# Shaping a minibinder against the quinol monooxygenase YgiN

Our target was the quinol monooxygenase YgiN from Kribbella: MSVLMTLRVTGDPTAIEKMGADNGALFKGVIADASSRGLISHHFYGSETEVLVVDEWPDEAAFQAFFESSGPQIEQIMSAAGVTAQPAVEFWRPLEVGDEVG

We started from this 86-residue minibinder: SELEEEKALLLFSVSMYARYARKDPAKFEKHIKKEVEKYKNRPEMMEALKEIGRQLLEENGPDAPEPKNFRMSLAQAETLKKLVAQ

In silico complex, binder last:
Amino acid sequence: MSVLMTLRVTGDPTAIEKMGADNGALFKGVIADASSRGLISHHFYGSETEVLVVDEWPDEAAFQAFFESSGPQIEQIMSAAGVTAQPAVEFWRPLEVGDEVG
Amino acid sequence: SELEEEKALLLFSVSMYARYARKDPAKFEKHIKKEVEKYKNRPEMMEALKEIGRQLLEENGPDAPEPKNFRMSLAQAETLKKLVAQ
Repeated sequence: MSVLMTLRVTGDPTAIEKMGADNGALFKGVIADASSRGLISHHFYGSETEVLVVDEWPDEAAFQAFFESSGPQIEQIMSAAGVTAQPAVEFWRPLEVGDEVG
Repeated sequence: SELEEEKALLLFSVSMYARYARKDPAKFEKHIKKEVEKYKNRPEMMEALKEIGRQLLEENGPDAPEPKNFRMSLAQAETLKKLVAQ
């Protein structure tokens, strides 16, 4: 049984895309650490003014362990968006509604 | 600017530690002490750290009417009150 994590910051999605394009090794290293701790899936999304990270983890504790080990690198990545308010981090349990696609 | 980028990093870092160290307030206190030591001779960054502390107390403190995302522990609130007061 896994959990979905949403991490949302006010910021510039284009800046995150540029950071990823220019700093592939940083992102790859962070994802390797996350994967070693059970990360199941990881995606960035953007609106005009927000960056949203959507991850699937085995549980919240796995994310916490990842944050404790890779925090400085995560902070470096997320700060590139120009964070101006505290991040919103939420965990969600999967629901069995029966209409799932994919 | 480099200064605004450093403030953004500090805001993200302190906010995430406040949320994830709720069950270990000594870890939060250690993090705050580390940031104070890092910035003790940089007045603009010390003020930024204090402002982040005030914001978290207002939004997530024990007396916040509708805390966003989490409510900090009493021990964490005490750490931030000391930070803001210095």

Let's get to know the site. On the target, helices supplied residues such as F63, F67, E75 and M78, strands supplied L7, V89 and F91, and a loop ran from V83 to P87. The binder laid its first helix across this surface. Every structure and binding change that follows was computed, and none was measured.

## Round 1: F to R at position 12

We began in the binder's first helix, where F12 touched target L7, V9, I74, E75, M78, V83 and P87. Arginine was predicted to be harmful, and the starting design stayed. No reliable pose emerged, but a charge was probably unwelcome among such largely nonpolar neighbours.

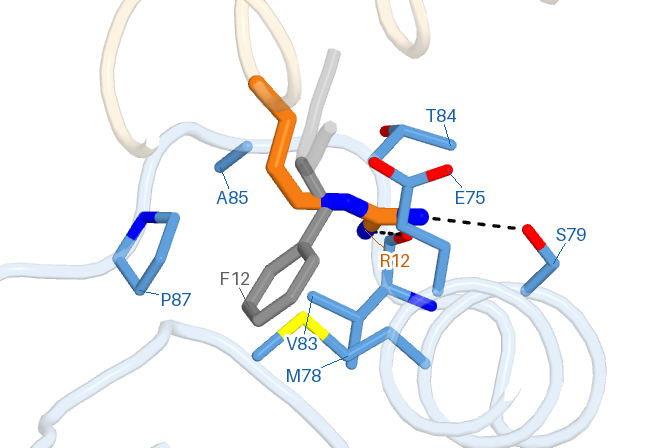
F to R at position 12, with the old side chain gray, the new one orange, and target residues including M78, V83 and P87 blue. Each close-up shows one of several predicted models, with close polar atoms joined by dashes; the text goes by what most predictions agree on, which may be fewer bonds.

## Round 2: K to N at position 27

In the binder's second helix, K27 formed a salt bridge with target E68. Asparagine was predicted to be harmless, though no improvement, and was not kept. It held no lasting contact with the target, which suggested that the bridge contributed little.

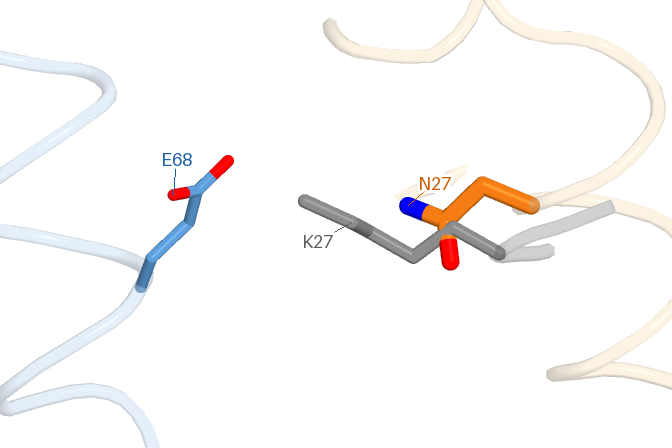
K to N at position 27, beside target E68.

## Round 3: L to Q at position 11

Back in the first helix, binder L11 rested on target V83, T84 and A85. With glutamine, predicted binding was essentially unchanged, so leucine stayed. The pose shifted, Q11 hydrogen-bonded to target Q86, and binder A8 moved from target V83 to A85. New contacts may have balanced lost ones.

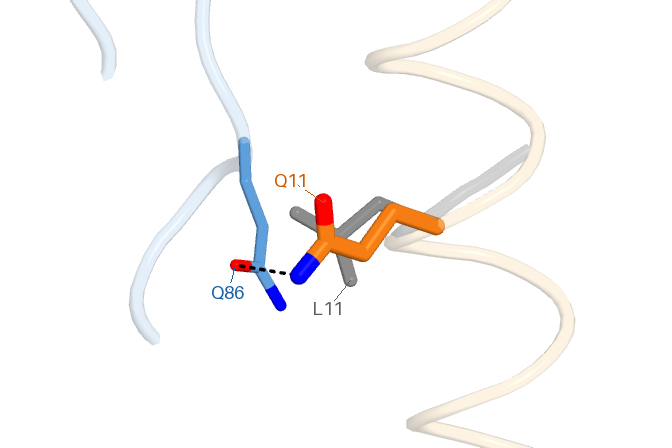
L to Q at position 11 near target Q86, with the old binder laid onto the new pose.

## Round 4: R to Q at position 19

Further along that helix, binder R19 leaned on target V89 and hydrogen-bonded to its backbone. Glutamine brought a large predicted gain, making this the best design so far.

Q19 preserved those contacts and added a hydrogen bond to the backbone of target P87. An amide can both donate and accept hydrogen bonds, so this shorter, neutral side chain probably matched the exposed backbone better.

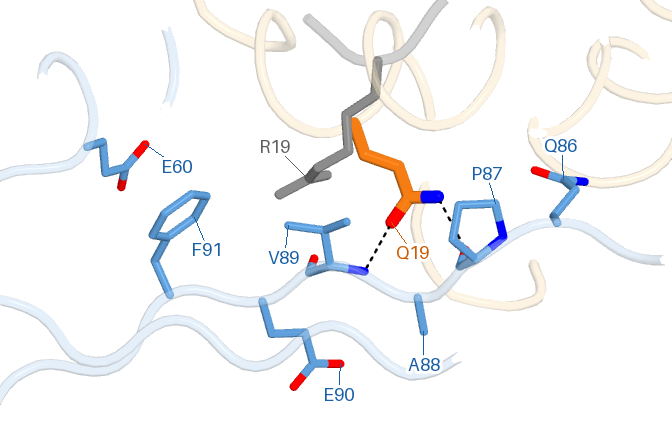
R to Q at position 19, with target P87, A88 and V89.

## Round 5: L to N at position 56

Now to the binder's third helix, where L56 lay against target Q86. The mutation to asparagine gave a large predicted loss and was dropped. The binder could not be placed with confidence, so we can only suspect that a smaller, polar residue removed useful packing.

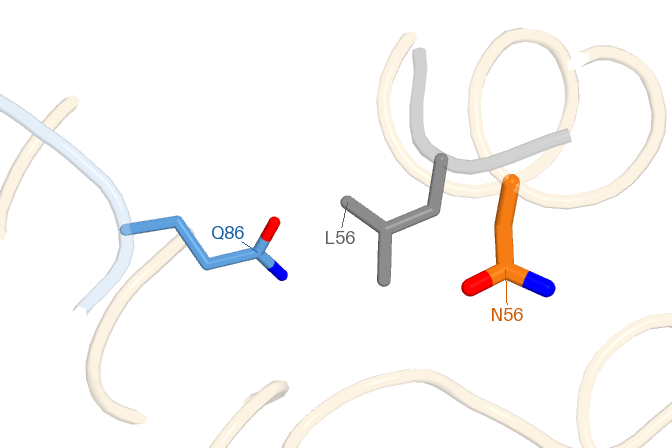
L to N at position 56, next to target Q86.

## Round 6: F to M at position 12

In the best design so far, binder F12 nestled among target F67, I74, M78, V83 and P87. Methionine was predicted to be very harmful, and phenylalanine remained. There was no dependable pose to inspect, but a flexible chain, even a hydrophobic one, may have been a poor substitute for a broad, rigid ring.

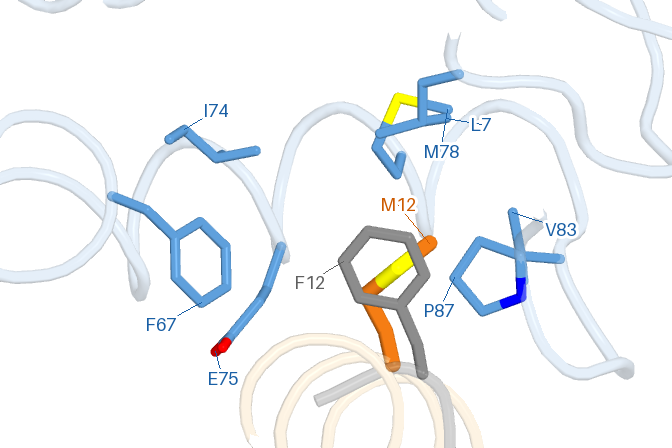
F to M at position 12, among target F67, I74, M78 and P87.

## Round 7: N to L at position 69

From a binder loop, N69 touched target A88 and hydrogen-bonded to the backbone of P87. Leucine produced neither a predicted gain nor a loss and was set aside. It sat against target Q86 and A88, perhaps making up in packing for the missing hydrogen bond.

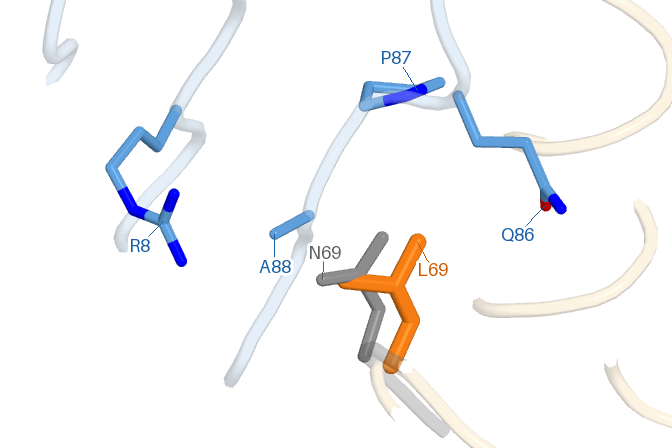
N to L at position 69, with target Q86, P87 and A88.

## Round 8: L to A at position 56

This mutation trimmed binder L56, the neighbour of target Q86, to a methyl side chain. The predicted loss was large, so leucine stayed. Again the pose was uncertain. Because alanine is nonpolar and suits helices, missing bulk looked a likelier problem here than polarity alone.

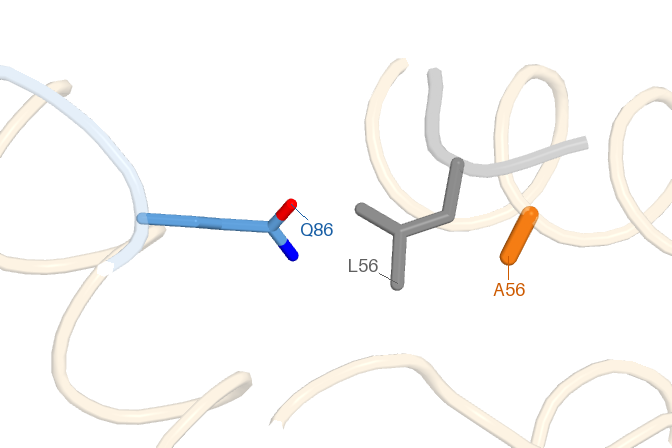
L to A at position 56, alongside target Q86.

## Round 9: L to V at position 9

Early in the first helix, binder L9 contacted target M78 and S79. Valine was predicted to be harmless but offered no advantage, and was not carried forward. It touched target E75 instead, apparently exchanging one modest patch of contact for another.

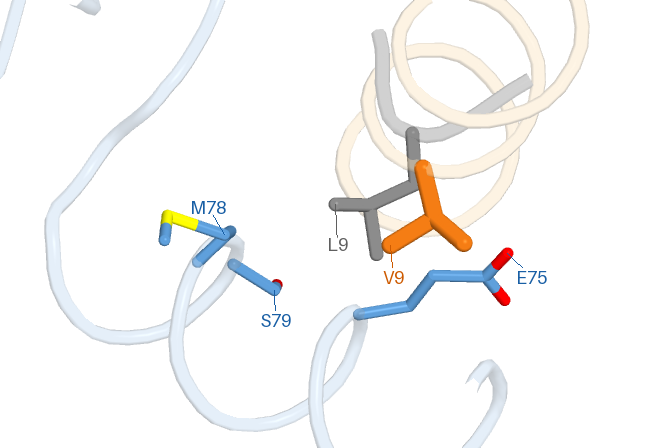
L to V at position 9, near target E75, M78 and S79.

## Round 10: S to F at position 15

Binder S15, in the first helix, sat close to target Q86 and P87 and hydrogen-bonded to Q86. A large predicted loss ruled out phenylalanine. The ring touched the same residues but could not make that bond, and binder L56 lost its contact with target Q86. The space probably suited something small and polar.

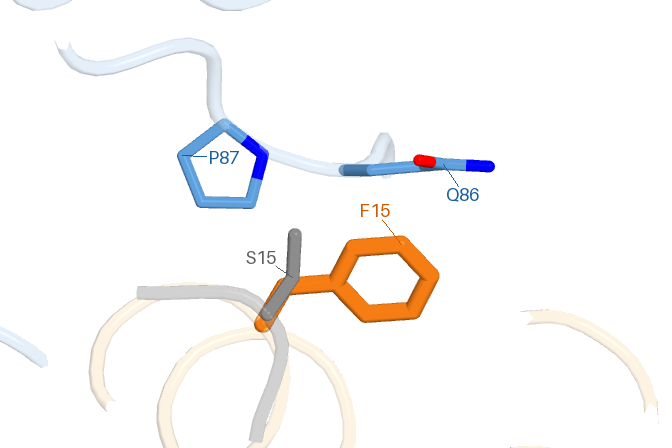
S to F at position 15, with target Q86 and P87.

## Round 11: L to M at position 11

By now, binder L11 lay against target A85 and Q86. Methionine was predicted to be harmful and was discarded. It retained only Q86, while binder L56 lost touch with that target residue. Glutamine had also given up A85, in an earlier background, but it made a hydrogen bond that may have compensated.

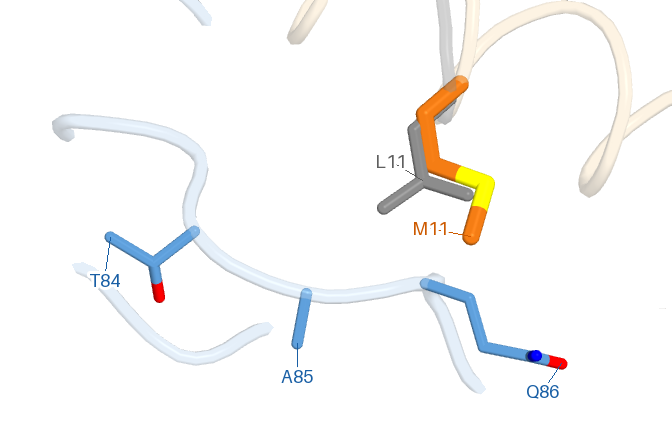
L to M at position 11, beside target T84, A85 and Q86.

## Round 12: Y to L at position 20

Near the end of the first helix, binder Y20 touched target Q64 and F67, with its backbone hydrogen-bonded to Q64. Leucine was predicted to be helpful, and this became the best design so far.

L20 lacked that bond but reached target F63, V89 and F91 as well as Q64 and F67. Its compact, branched shape probably entered this hydrophobic patch more easily. A salt bridge also appeared between binder R22 and target E60, though the same bridge had accompanied the predicted loss in round 11.

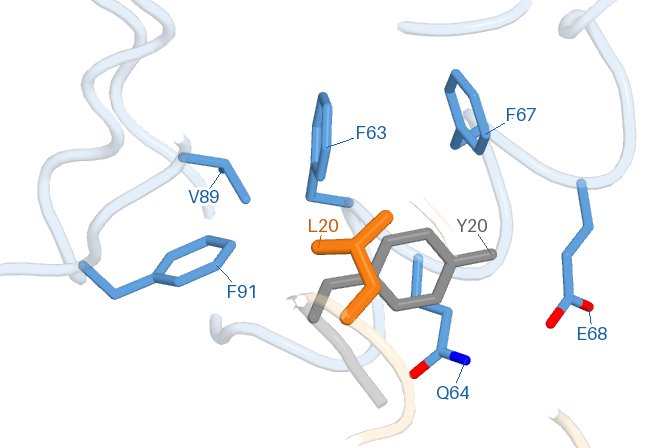
Y to L at position 20, among target F63, Q64, F67, V89 and F91.

## Round 13: L to M at position 9

At this stage, binder L9 touched target E75 and S79. Methionine delivered a predicted gain and joined Q19 and L20 in the best design so far.

M9 kept those neighbours and extended to target M78 and V83, although binder F12 no longer met V83. Its longer, flexible chain plausibly covered nonpolar surface that leucine and valine could not fully span.

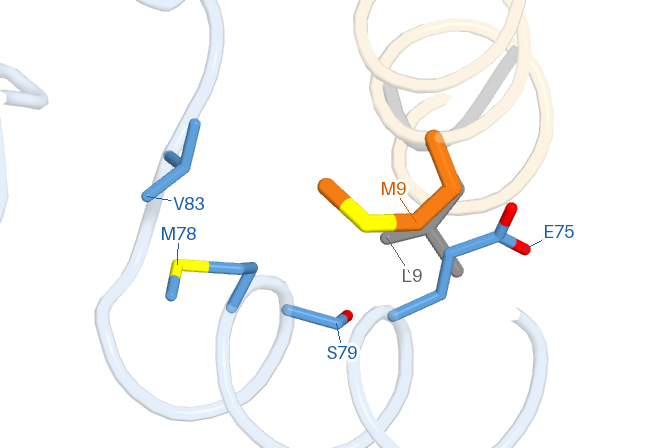
L to M at position 9, with target E75, M78, S79 and V83.

## Round 14: L to Y at position 56

Here an aromatic ring replaced binder L56 against target Q86. The mutation was predicted to be very harmful and was not kept. Tyrosine still touched Q86 and even hydrogen-bonded to it, but binder E59 lost its own bond there, and binder L20 parted from target V89. The ring may have disturbed the surrounding fit.

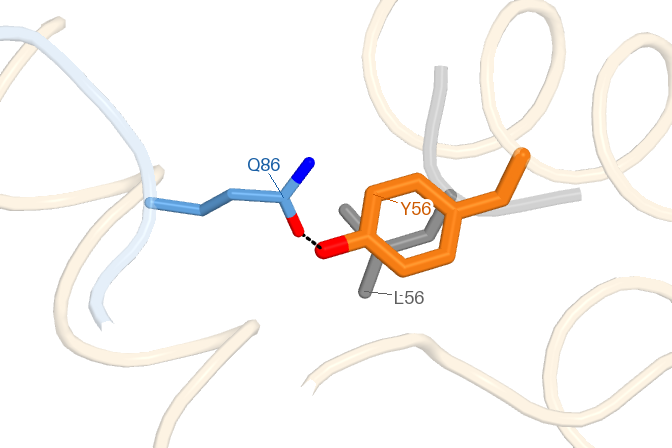
L to Y at position 56, near target Q86.

## Round 15: Q to L at position 55

Next door in the third helix, binder Q55 only grazed target Q86. Predicted binding held level with leucine, so glutamine stayed. L55 made no persistent target contact, suggesting that this position lay outside the working interface.

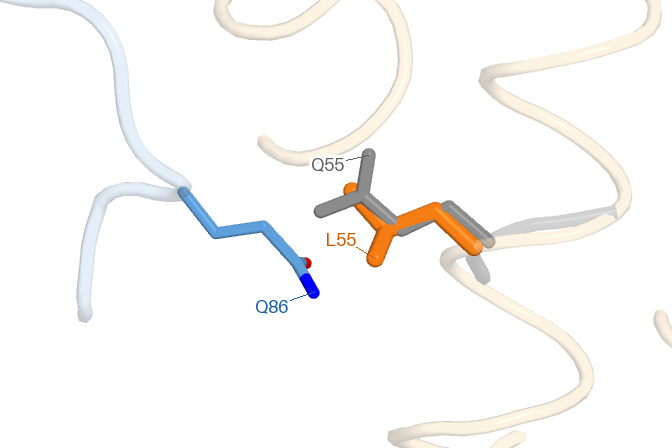
Q to L at position 55, with target Q86.

## Round 16: L to S at position 56

Serine put a small hydroxyl-bearing side chain where binder L56 had met target Q86. The result was a large predicted loss, and leucine was retained. S56 had no stable hold on the target, and binder L11 and L20 lost target A85 and V89, respectively. Leucine may therefore have helped seat the first helix too.

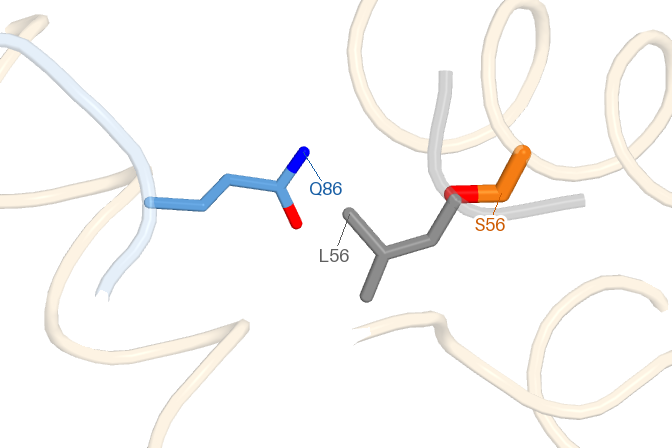
L to S at position 56, beside target Q86.

## Round 17: Q to T at position 55

We returned to binder Q55 and its glancing contact with target Q86. Threonine was predicted to be harmless, with no gain to carry forward. Like leucine, it did not consistently reach the target, as we might expect at a peripheral position.

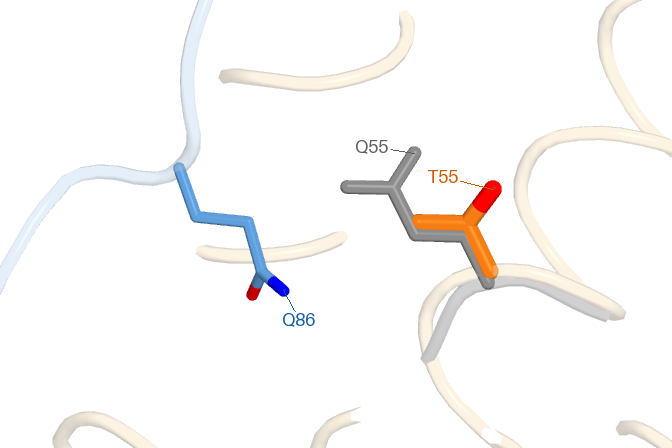
Q to T at position 55, alongside target Q86.

## Round 18: F to N at position 12

Binder F12 was now surrounded by target F67, I74, E75, M78 and P87. Asparagine caused a large predicted loss and was rejected. It merely brushed the pocket, and binder M9 lost target M78 and V83. As with arginine and methionine, the likely problem was that nothing reproduced the ring's fit.

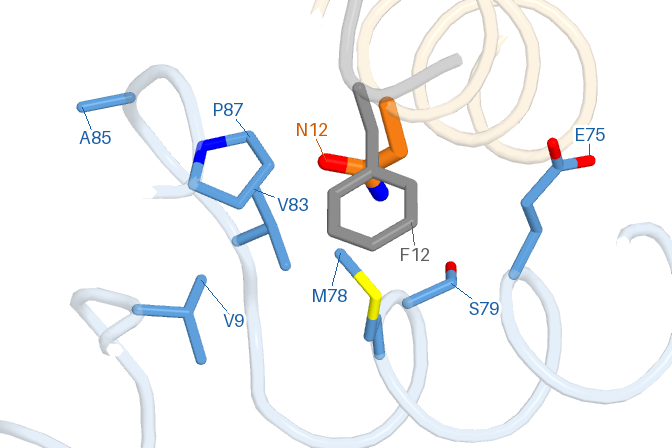
F to N at position 12, among target E75, M78, V83 and P87.

## Round 19: E to K at position 5

This mutation reversed the charge of binder E5, which skimmed target S79 from the start of the first helix. It made no appreciable predicted difference and was not adopted. Lysine stayed just as loosely beside S79, so charge probably mattered little at this edge.

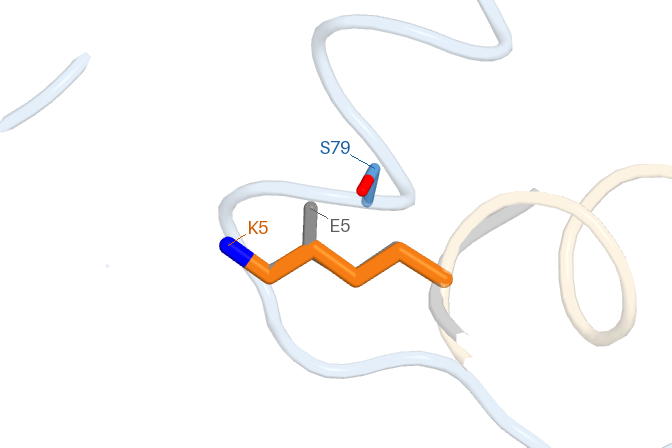
E to K at position 5, near target S79.

## The design with L to M at 9, R to Q at 19 and Y to L at 20

The best design overall, a large predicted gain over the start, was this: SELEEEKAMLLFSVSMYAQLARKDPAKFEKHIKKEVEKYKNRPEMMEALKEIGRQLLEENGPDAPEPKNFRMSLAQAETLKKLVAQ

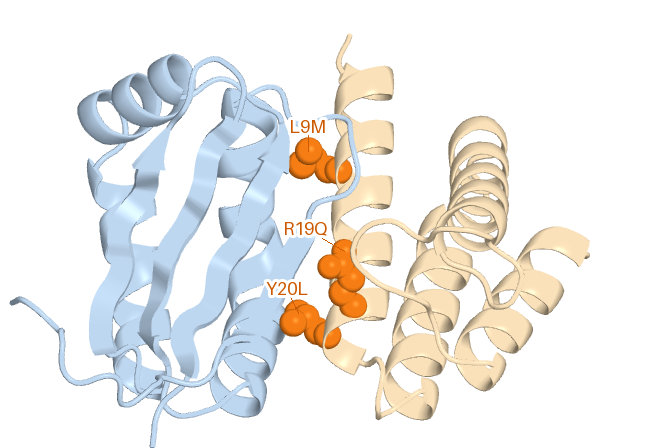
The whole final complex, with the target pale blue, the binder pale orange, and side chains that differ from the start as orange spheres.

So what did this target want? The predictions favored a helix with well-fitted hydrophobic side chains. Binder F12 supplied a ring beside target F67, I74, M78 and P87. Flexible methionine at position 9 reached target M78 and V83, and compact leucine at position 20 met target F63, V89 and F91. Binder M16 shared this face, but was never varied.

Along the target's Q86 to V89 stretch, the predictions favored glutamine at binder position 19 to pair with the backbone, small polar serine at 15, and leucine at 56 against Q86. Binder E59 and N60 also hydrogen-bonded to target Q86, though their importance went untested. Binder positions 5, 27, 55 and 69 tolerated the mutations tried.

As for what to avoid in the binder, the predictions argued against giving up the ring at 12, putting a bulky ring at 15, using methionine at 11, or replacing leucine at 56 with something smaller, more polar or aromatic. They favored side chains whose shape and chemistry both suited the spot, and a new hydrogen bond alone was no promise of a predicted gain.